Mutants of a nanobody against putative uridine kinase C227.14

We begin with a nanobody of 118 residues, modelled on the putative uridine kinase C227.14 of Schizosaccharomyces pombe. All the structures and outcomes here are computed predictions, judged at the interface, and none is measured.

The target sequence: MALQVDAPDVSSYDELYNRAVELLKHQQRVLIGLAGGPGSGKSTLCAILAKAWNERFGSEIVKIIPMDGFHYSLEELDRFDNPEKARALRGAEWTFDADLFYSLVRLMKKITDRELYAPSFDHAIGDPVVDDICVEPKNRILIFEGNYLLLNKPPWSDACKLYDIKAYLPVEHSVARARVAHRHLVSGLCATEEEAIERTDRNDMINLTFVEKNMVTPDIVLQQLRLKTVKTSSL

The starting binder, numbered straight along the chain: QWQLVESGGGLVQAGGSLRLSCTASGFTFDQYYMGWYRQTAGNEREWVAFITVGGRTVYADSVKGRFTISRDNAKNTVYLQMNSLKPEDTAVYYCAAIPEPSGDYDHWGQGTPVTVSS

Co-folded model of the target and the binder:
Amino acid sequence: MALQVDAPDVSSYDELYNRAVELLKHQQRVLIGLAGGPGSGKSTLCAILAKAWNERFGSEIVKIIPMDGFHYSLEELDRFDNPEKARALRGAEWTFDADLFYSLVRLMKKITDRELYAPSFDHAIGDPVVDDICVEPKNRILIFEGNYLLLNKPPWSDACKLYDIKAYLPVEHSVARARVAHRHLVSGLCATEEEAIERTDRNDMINLTFVEKNMVTPDIVLQQLRLKTVKTSSL
Amino acid sequence: QWQLVESGGGLVQAGGSLRLSCTASGFTFDQYYMGWYRQTAGNEREWVAFITVGGRTVYADSVKGRFTISRDNAKNTVYLQMNSLKPEDTAVYYCAAIPEPSGDYDHWGQGTPVTVSS
């Protein structure tokens, strides 16, 4: 008996893939800036795309560099004028080290023949981990993903000049709100559903609106990930 | 105005050692990769080594095992310890902040000459 299961429908992103592969005919490295606000599902989408595209290409051609590794550390936030506010509003644009991010985008664009490193974010520690992501010459497609990648504000906007492809993943506000509030509850950041919703409205939804009102025009507007039914063996 | 000043070069016998230093000013040193390059007459500069923000080191194949790059963020200084030197290591050595602190410009100091005699 053959089973039918739901799997991510990555064919909706073939335009993005084909544009990246076409550019690889003429350049060693392609940079994709993939933006989406809080709760858009951009991290999940990028992980699914990287897996599918690497399998399709037959090597680890895609590497993901999340913007969350560029959070100021908690120690750095404690040196701000109002540390309690900085910690409470972590995730707002000004709580990221945008200059370091731009420096790294320039580095990854310019140097393609040796290993380079980017920071990651460790959710268990709640802080960045320096040099945790290794980018190798075989990683010819880099997907930078984060809230503010297409923000029309320097240095984010300067990094936009370096992306070969600017992609945006929109999300309905009610969907984003529900996803983010759930995440706050499950992660233990908030103890009750009421607290999670209030925090989401006062922080994450403000950040989402800020991005939507202040972004450069993307090259591609992506659809939310959909599932499709596929047939598998009954193993 | 940012600057990089190399020092420590000189004449050394094959098999010998030298330690190069590069002092940086005018930018936030600890946010940049620092690297060493070298150039012989009539050739393009070749990459030798770099050290990341977090202190990871990467070397060109021609110098692995013989050269060690290090940094001291408190002194805004990057070093290149060169051991088991060969005549082929003869070059002018340059340090660099990677990428350039003020944009896409390549910016090079005077360098420090190293001569390895046979």
């Amino acid at each position: 008996m053959a089973l039918q299961v739901d799997a991510p429908d990555v064919s909706s992103y073939d335009e993005l893939y084909n544009r990246a592969v076409e550019l690889l005919k003429h350049q060693q490295r392609v940079l994709i800036g993939l933006a989406g606000g809080p709760g858009s599902g951009k991290s999940t989408l990028c992980a699914i795309l990287a897996k599918a595209w690497n399998e399709r290409f037959g090597s680890e051609i895609v590497k993901i560099i999340p913007m969350d590794g560029f959070h100021y550390s908690l120690e750095e936030l404690d040196r701000f004028d109002n540390p309690e506010k900085a910690r409470a509003l972590r995730g707002a644009e000004w709580t990221f080290d945008a200059d370091l991010f731009y420096s790294l985008v320039r580095l990854m664009k310019k140097i393609t023949d040796r290993e380079l490193y980017a920071p990651s974010f460790d959710h268990a520690i709640g802080d960045p981990v320096v040099d945790d992501i290794c980018v190798e010459p075989k990683n010819r497609i880099l997907i930078f993903e984060g809230n503010y990648l297409l923000l029309n504000k320097p240095p984010w906007s300067d990094a936009c000049k370096l992306y070969d492809i600017k992609a945006y993943l929109p999300v309905e506000h009610s969907v984003a709100r529900a996803r983010v509030a759930h995440r706050h509850l499950v992660s233990g950041l908030c103890a009750t559903e009421e607290e999670a919703i209030e925090r989401t409205d006062r922080n994450d939804m403000i950040n989402l609106t800020f991005v939507e009102k202040n972004m450069v025009t993307p090259d591609i507007v992506l659809q939310q990930l959909r599932l499709k039914t596929v047939k598998t063996s009954s193993l | 105005q940012w600057q990089l000043v190399e020092s420590g070069g000189g004449l050394v016998q094959a098999g010998g050692s030298l330690r190069l230093s590069c002092t940086a000013s005018g930018f936030t040193f600890d946010q940049y990769y620092m690297g060493w390059y070298r150039q012989t007459a009539g050739n393009e500069r070749e990459w030798v080594a770099f050290i990341t923000v977090g202190g990871r080191t990467v070397y060109a194949d021609s110098v692995k095992g013989r050269f060690t790059i290090s940094r001291d963020n408190a002194k805004n200084t990057v070093y290149l310890q060169m051991n088991s030197l060969k005549p082929e290591d003869t070059a002018v050595y340059y340090c660099a902040a990677i990428p350039e602190p003020s944009g896409d410009y390549d910016h090079w100091g005077q360098g420090t000459p190293v001569t390895v005699s046979s």

The binder's Y33, I98 and P99 gather around L107 on a target helix, and its E100 pairs with the target's K110. Binder residues W47 and F50 lean on the target's R114, while T52, G54 and R56 in CDR2 hydrogen-bond to the target's D131. This design is our first running best, and each mutant is built from the running best and compared with it.

1. Introduced into the binder, V58H gives a predicted affinity that is severely compromised. The valine, in CDR2, rests against the target's E115. With the larger, more polar histidine, no reliable pose emerges, so we have no new contacts to explain the loss. We keep valine.

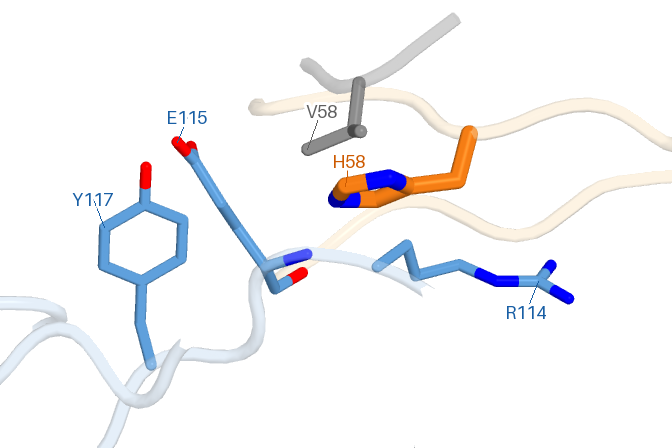
V58H near target R114, E115 and Y117, with the old side chain gray, the new one orange and target residues blue. The close-ups each come from a single predicted structure, whose polar contacts are dashed; the text follows the consensus of the predictions, so the two can differ.

2. If Y32W is introduced into the binder, binding is expected to weaken greatly. This CDR1 tyrosine only grazes the target's S103 and R106, yet the mutant cannot be placed with confidence. Perhaps the larger ring disturbs the loop. Tyrosine stays.

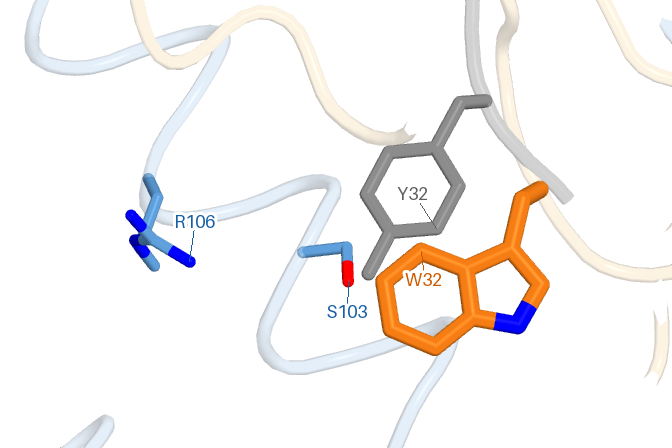
Y32W beside target S103 and R106.

3. On this prediction, Q31R would make binding weaker. The CDR1 glutamine lightly touches the target's D97, L100 and S103. Arginine forms a salt bridge with D97, but the binder's R56 loses its packing and backbone hydrogen bond with the target's D131, which may outweigh the gain. We stay with the starting design.

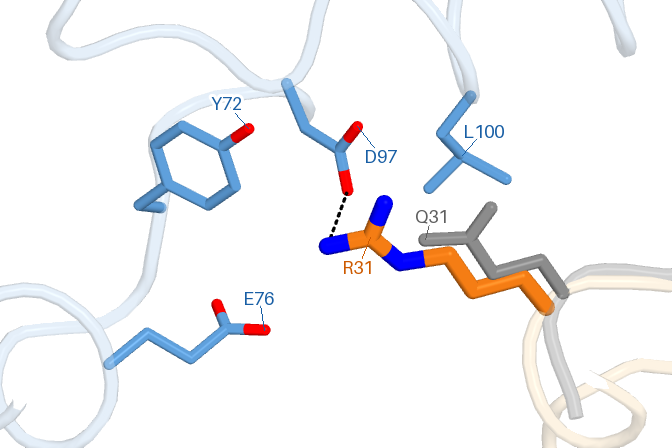
Q31R among target Y72, E76, D97 and L100.

4. Against the target, the V58I mutant is predicted to perform better than the running best. Isoleucine keeps the contact with the target's E115 and also reaches Y117 on the adjoining strand. Its extra carbon plausibly covers more of that aromatic surface. We carry V58I forward.

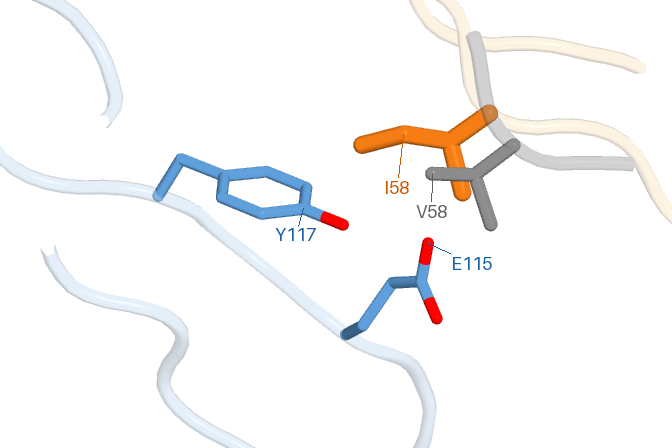
V58I beside target E115 and Y117.

5. With G54S in the binder, computed affinity is badly compromised. In the running best, this CDR2 glycine just brushes the target's D131, and serine leaves no trustworthy pose. The loop may need a backbone shape that only glycine adopts easily, so glycine remains.

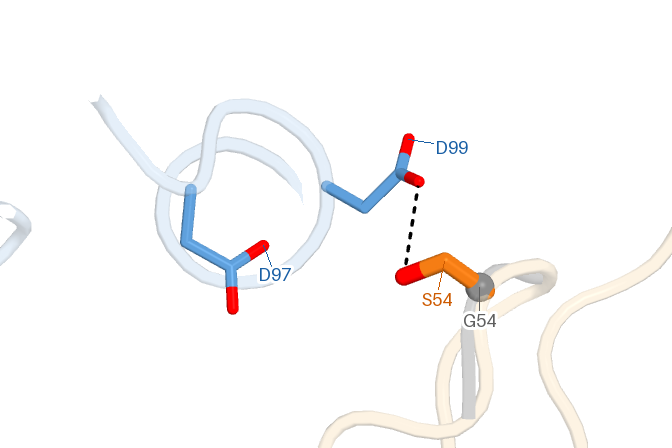
G54S with target D97 and D99, the old binder laid onto the new pose.

6. If we introduce D30R, binding is predicted to improve. The CDR1 aspartate has no lasting contact, whereas arginine forms a salt bridge with the target's D97. The binder's Y33 also gains contact with the target's L104. Reversing the charge appears to suit this acidic patch, and D30R joins V58I.

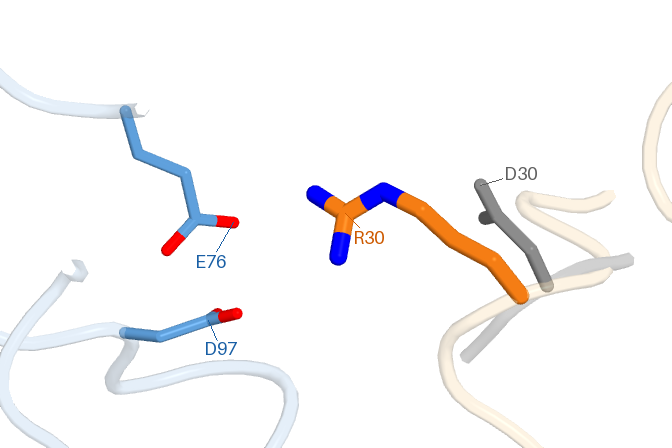
D30R near target E76 and D97.

7. On this prediction, Q31H would make binding little different. Glutamine now hydrogen-bonds to the target's D97, lies against D99 and L100, and bonds to S103 through its backbone. Histidine preserves all of that. Elsewhere, the binder gains links to the target's E76 and R106 but loses salt bridges to K110, possibly an even trade. The running best stands.

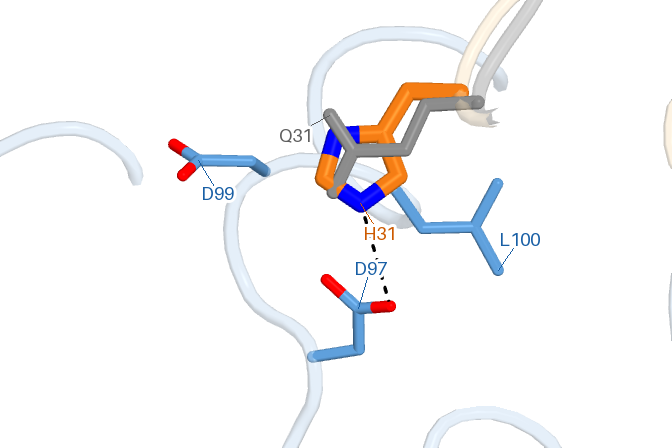
Q31H beside target D97, D99 and L100.

8. The I58R mutant is predicted to perform far worse than the running best. Isoleucine sits against the target's E115 and Y117. Arginine could in principle pair with that glutamate, but the binder finds no dependable pose. Compact, nonpolar packing seems to matter more, and we keep isoleucine.

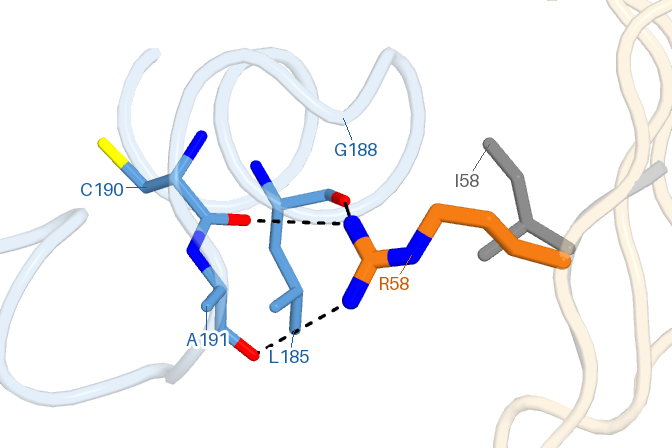
I58R with target L185, G188, C190 and A191, the old binder laid onto the new pose.

9. Introduced into the binder, Y33F gives a sharply reduced predicted affinity. This CDR1 tyrosine nestles among the target's L104, L107 and L116 and hydrogen-bonds to the backbone of Y117. Phenylalanine lacks only the hydroxyl, yet the pose becomes uncertain, suggesting that this bond is an anchor. Tyrosine stays.

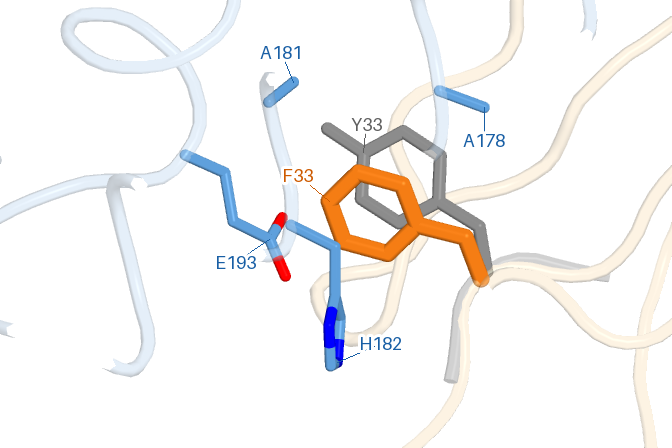
Y33F with target A178, A181, H182 and E193, the old binder laid onto the new pose.

10. If Q31R is introduced now, alongside D30R and V58I, binding is expected to improve. Arginine keeps glutamine's contacts with the target's L100 and S103 and forms salt bridges to both D97 and D99. Recall that this mutation hurt in mutant 3. One possible reason for the difference is that its neighbor at binder position 30 is no longer acidic. We carry Q31R forward.

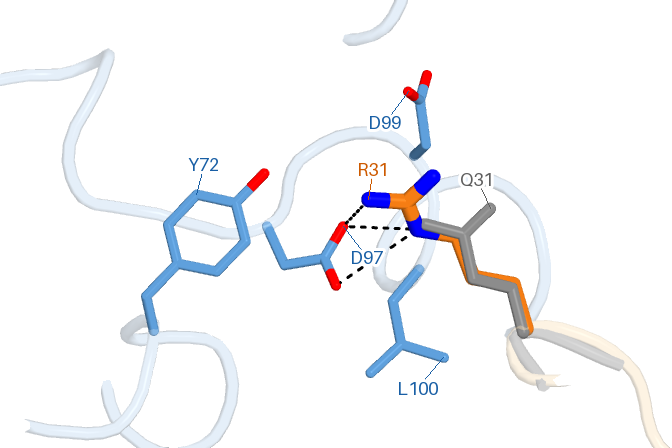
Q31R among target Y72, D97, D99 and L100.

11. On this prediction, T52S+V53E would leave binding about the same. In CDR2, serine keeps the hydrogen bond to the target's D131 but gives up threonine's packing there and against Y117. Binder position 53 moves from the target's L100 to V130. The pose shifts, and the binder's R30 and R31 release the target's D97 while R31 finds other partners, including E76. These exchanges may cancel, and we keep neither mutation.

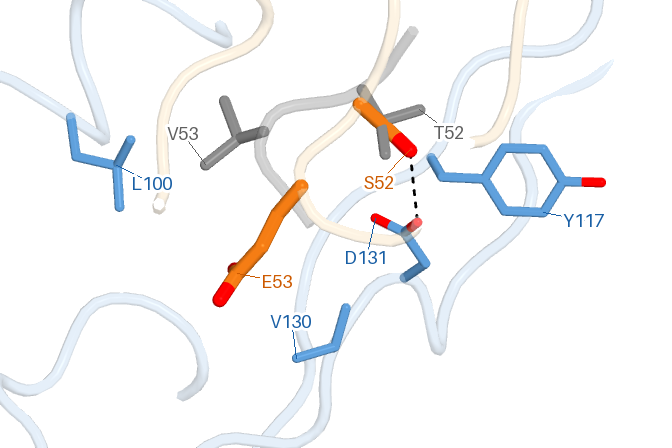
T52S+V53E with target L100, Y117, V130 and D131.

12. Against the target, the modelled T52R mutant performs far worse than the running best. Threonine fits against the target's Y117 and D131, hydrogen-bonding to the latter. Arginine yields no convincing pose. Since serine is tolerated in mutant 11, the site probably needs a small side chain. Threonine remains.

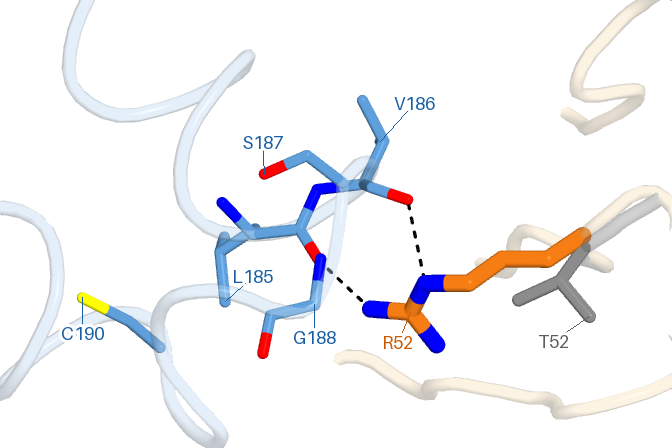
T52R with target L185, V186, S187, G188 and C190, the old binder laid onto the new pose.

13. Introduced together, V53L+I98F give a computed affinity that is heavily compromised. Binder position 53 trades the target's L100 for L104. In CDR3, phenylalanine keeps the target's I111 but loses L107. Despite some new hydrogen bonds, the binder's Y33 and I58 also lose packing. The hydrophobic center may fit less well, though we cannot blame either mutation alone. Both are dropped.

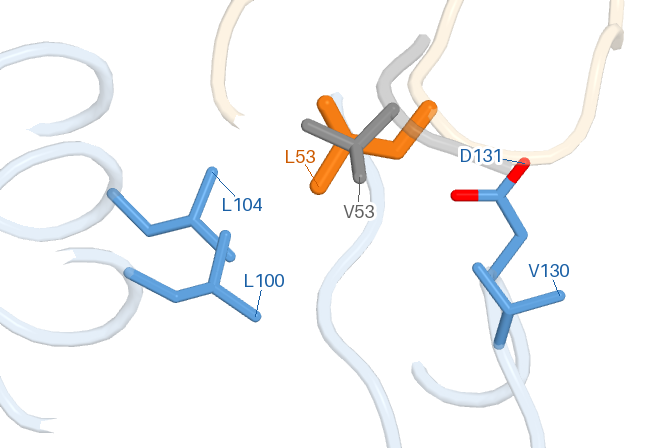
V53L with target L100, L104, V130 and D131.

14. If R30Y+G54R is introduced, binding is predicted to weaken greatly. Tyrosine forfeits the salt bridge to the target's D97. Arginine at binder position 54, where glycine made only slight contact, reaches the target's E76 and V130, but the binder's R31 loses interactions with the target's D99, L100 and S103. A loosened CDR1 may explain the result, with either mutation contributing. We keep neither.

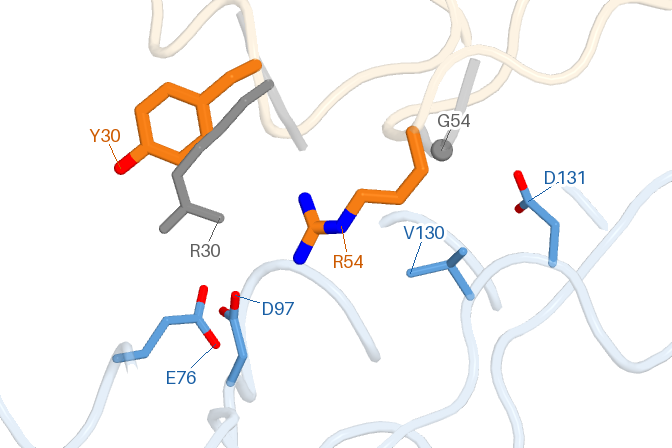
R30Y+G54R with target E76, D97, V130 and D131.

15. On this prediction, V53F+R56K would make binding slightly stronger. Phenylalanine spans the target's L100 and L104, where valine reached only L100. Lysine, like arginine, lies along the target's Y117 and D131. The binder's Y32 loses a hydrogen bond and its Y33 loses L104. Broader hydrophobic cover may tip the balance, but neither mutation is tested alone. We carry both forward.

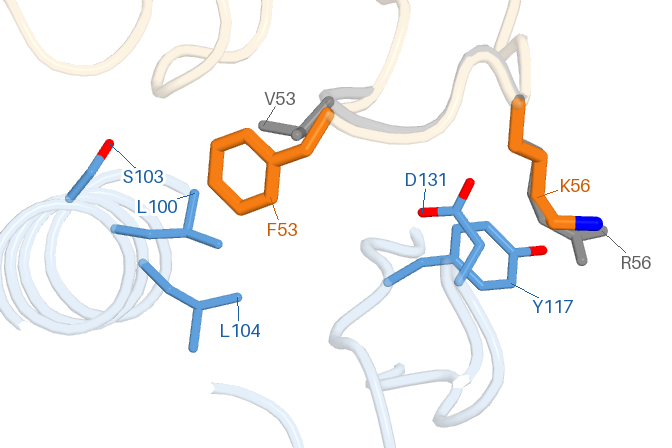
V53F+R56K with target L100, S103, L104, Y117 and D131.

16. The R30Q+I58R mutant is predicted to perform far worse than the running best. Glutamine gives up salt bridges to the target's E76 and D97, and the binder's R31 loses its bridge to D99. The new arginine does pair with the target's E115 and hydrogen-bond to Y117, where isoleucine simply packed. Mutants 6 and 8 suggest that both mutations carry a cost, and we drop them.

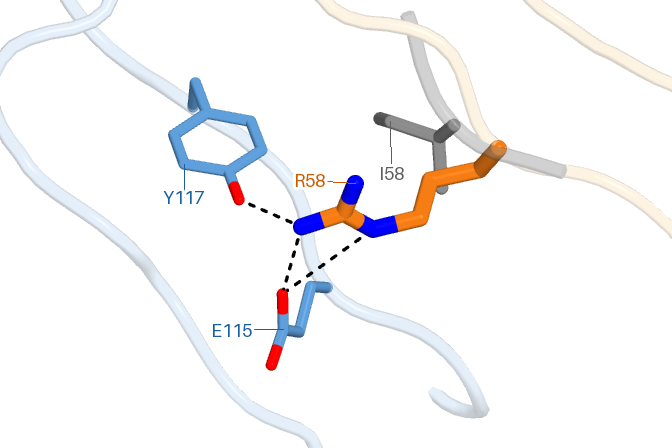
I58R beside target E115 and Y117.

The best design overall is therefore D30R+Q31R+V53F+R56K+V58I. It is predicted to bind far better than the start, with a confidently modelled interface.

Its sequence: QWQLVESGGGLVQAGGSLRLSCTASGFTFRRYYMGWYRQTAGNEREWVAFITFGGKTIYADSVKGRFTISRDNAKNTVYLQMNSLKPEDTAVYYCAAIPEPSGDYDHWGQGTPVTVSS

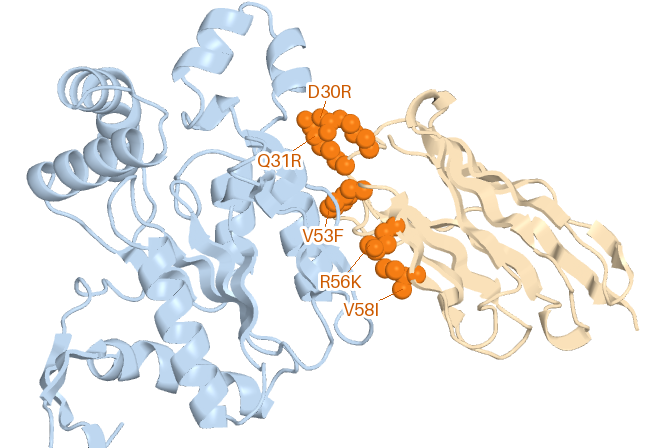
The final complex, with the target pale blue, the binder pale orange and side chains that differ from the start as orange spheres.

So what does this target want from a binder? The predictions favor arginines at binder positions 30 and 31, facing the target's acidic E76, D97 and D99, with R31 helping only in the background that already has R30 and I58. Across the target's hydrophobic stretch from L100 to L116, they favor the binder's Y33, hydroxyl included, supported by nonpolar F50, I98, P99 and perhaps F53. At the edges, the binder's W47 covers the target's R114, and its E100 meets K110.

In the binder's CDR2, the predictions favor a small hydroxyl side chain at 52, glycine at 54, a long basic residue at 56 and isoleucine at 58. They argue against tryptophan at 32, arginine at 52, and histidine or arginine at 58. A nearby acid on the target is not enough reason to add positive charge: it appears to pay only where the surrounding packing survives.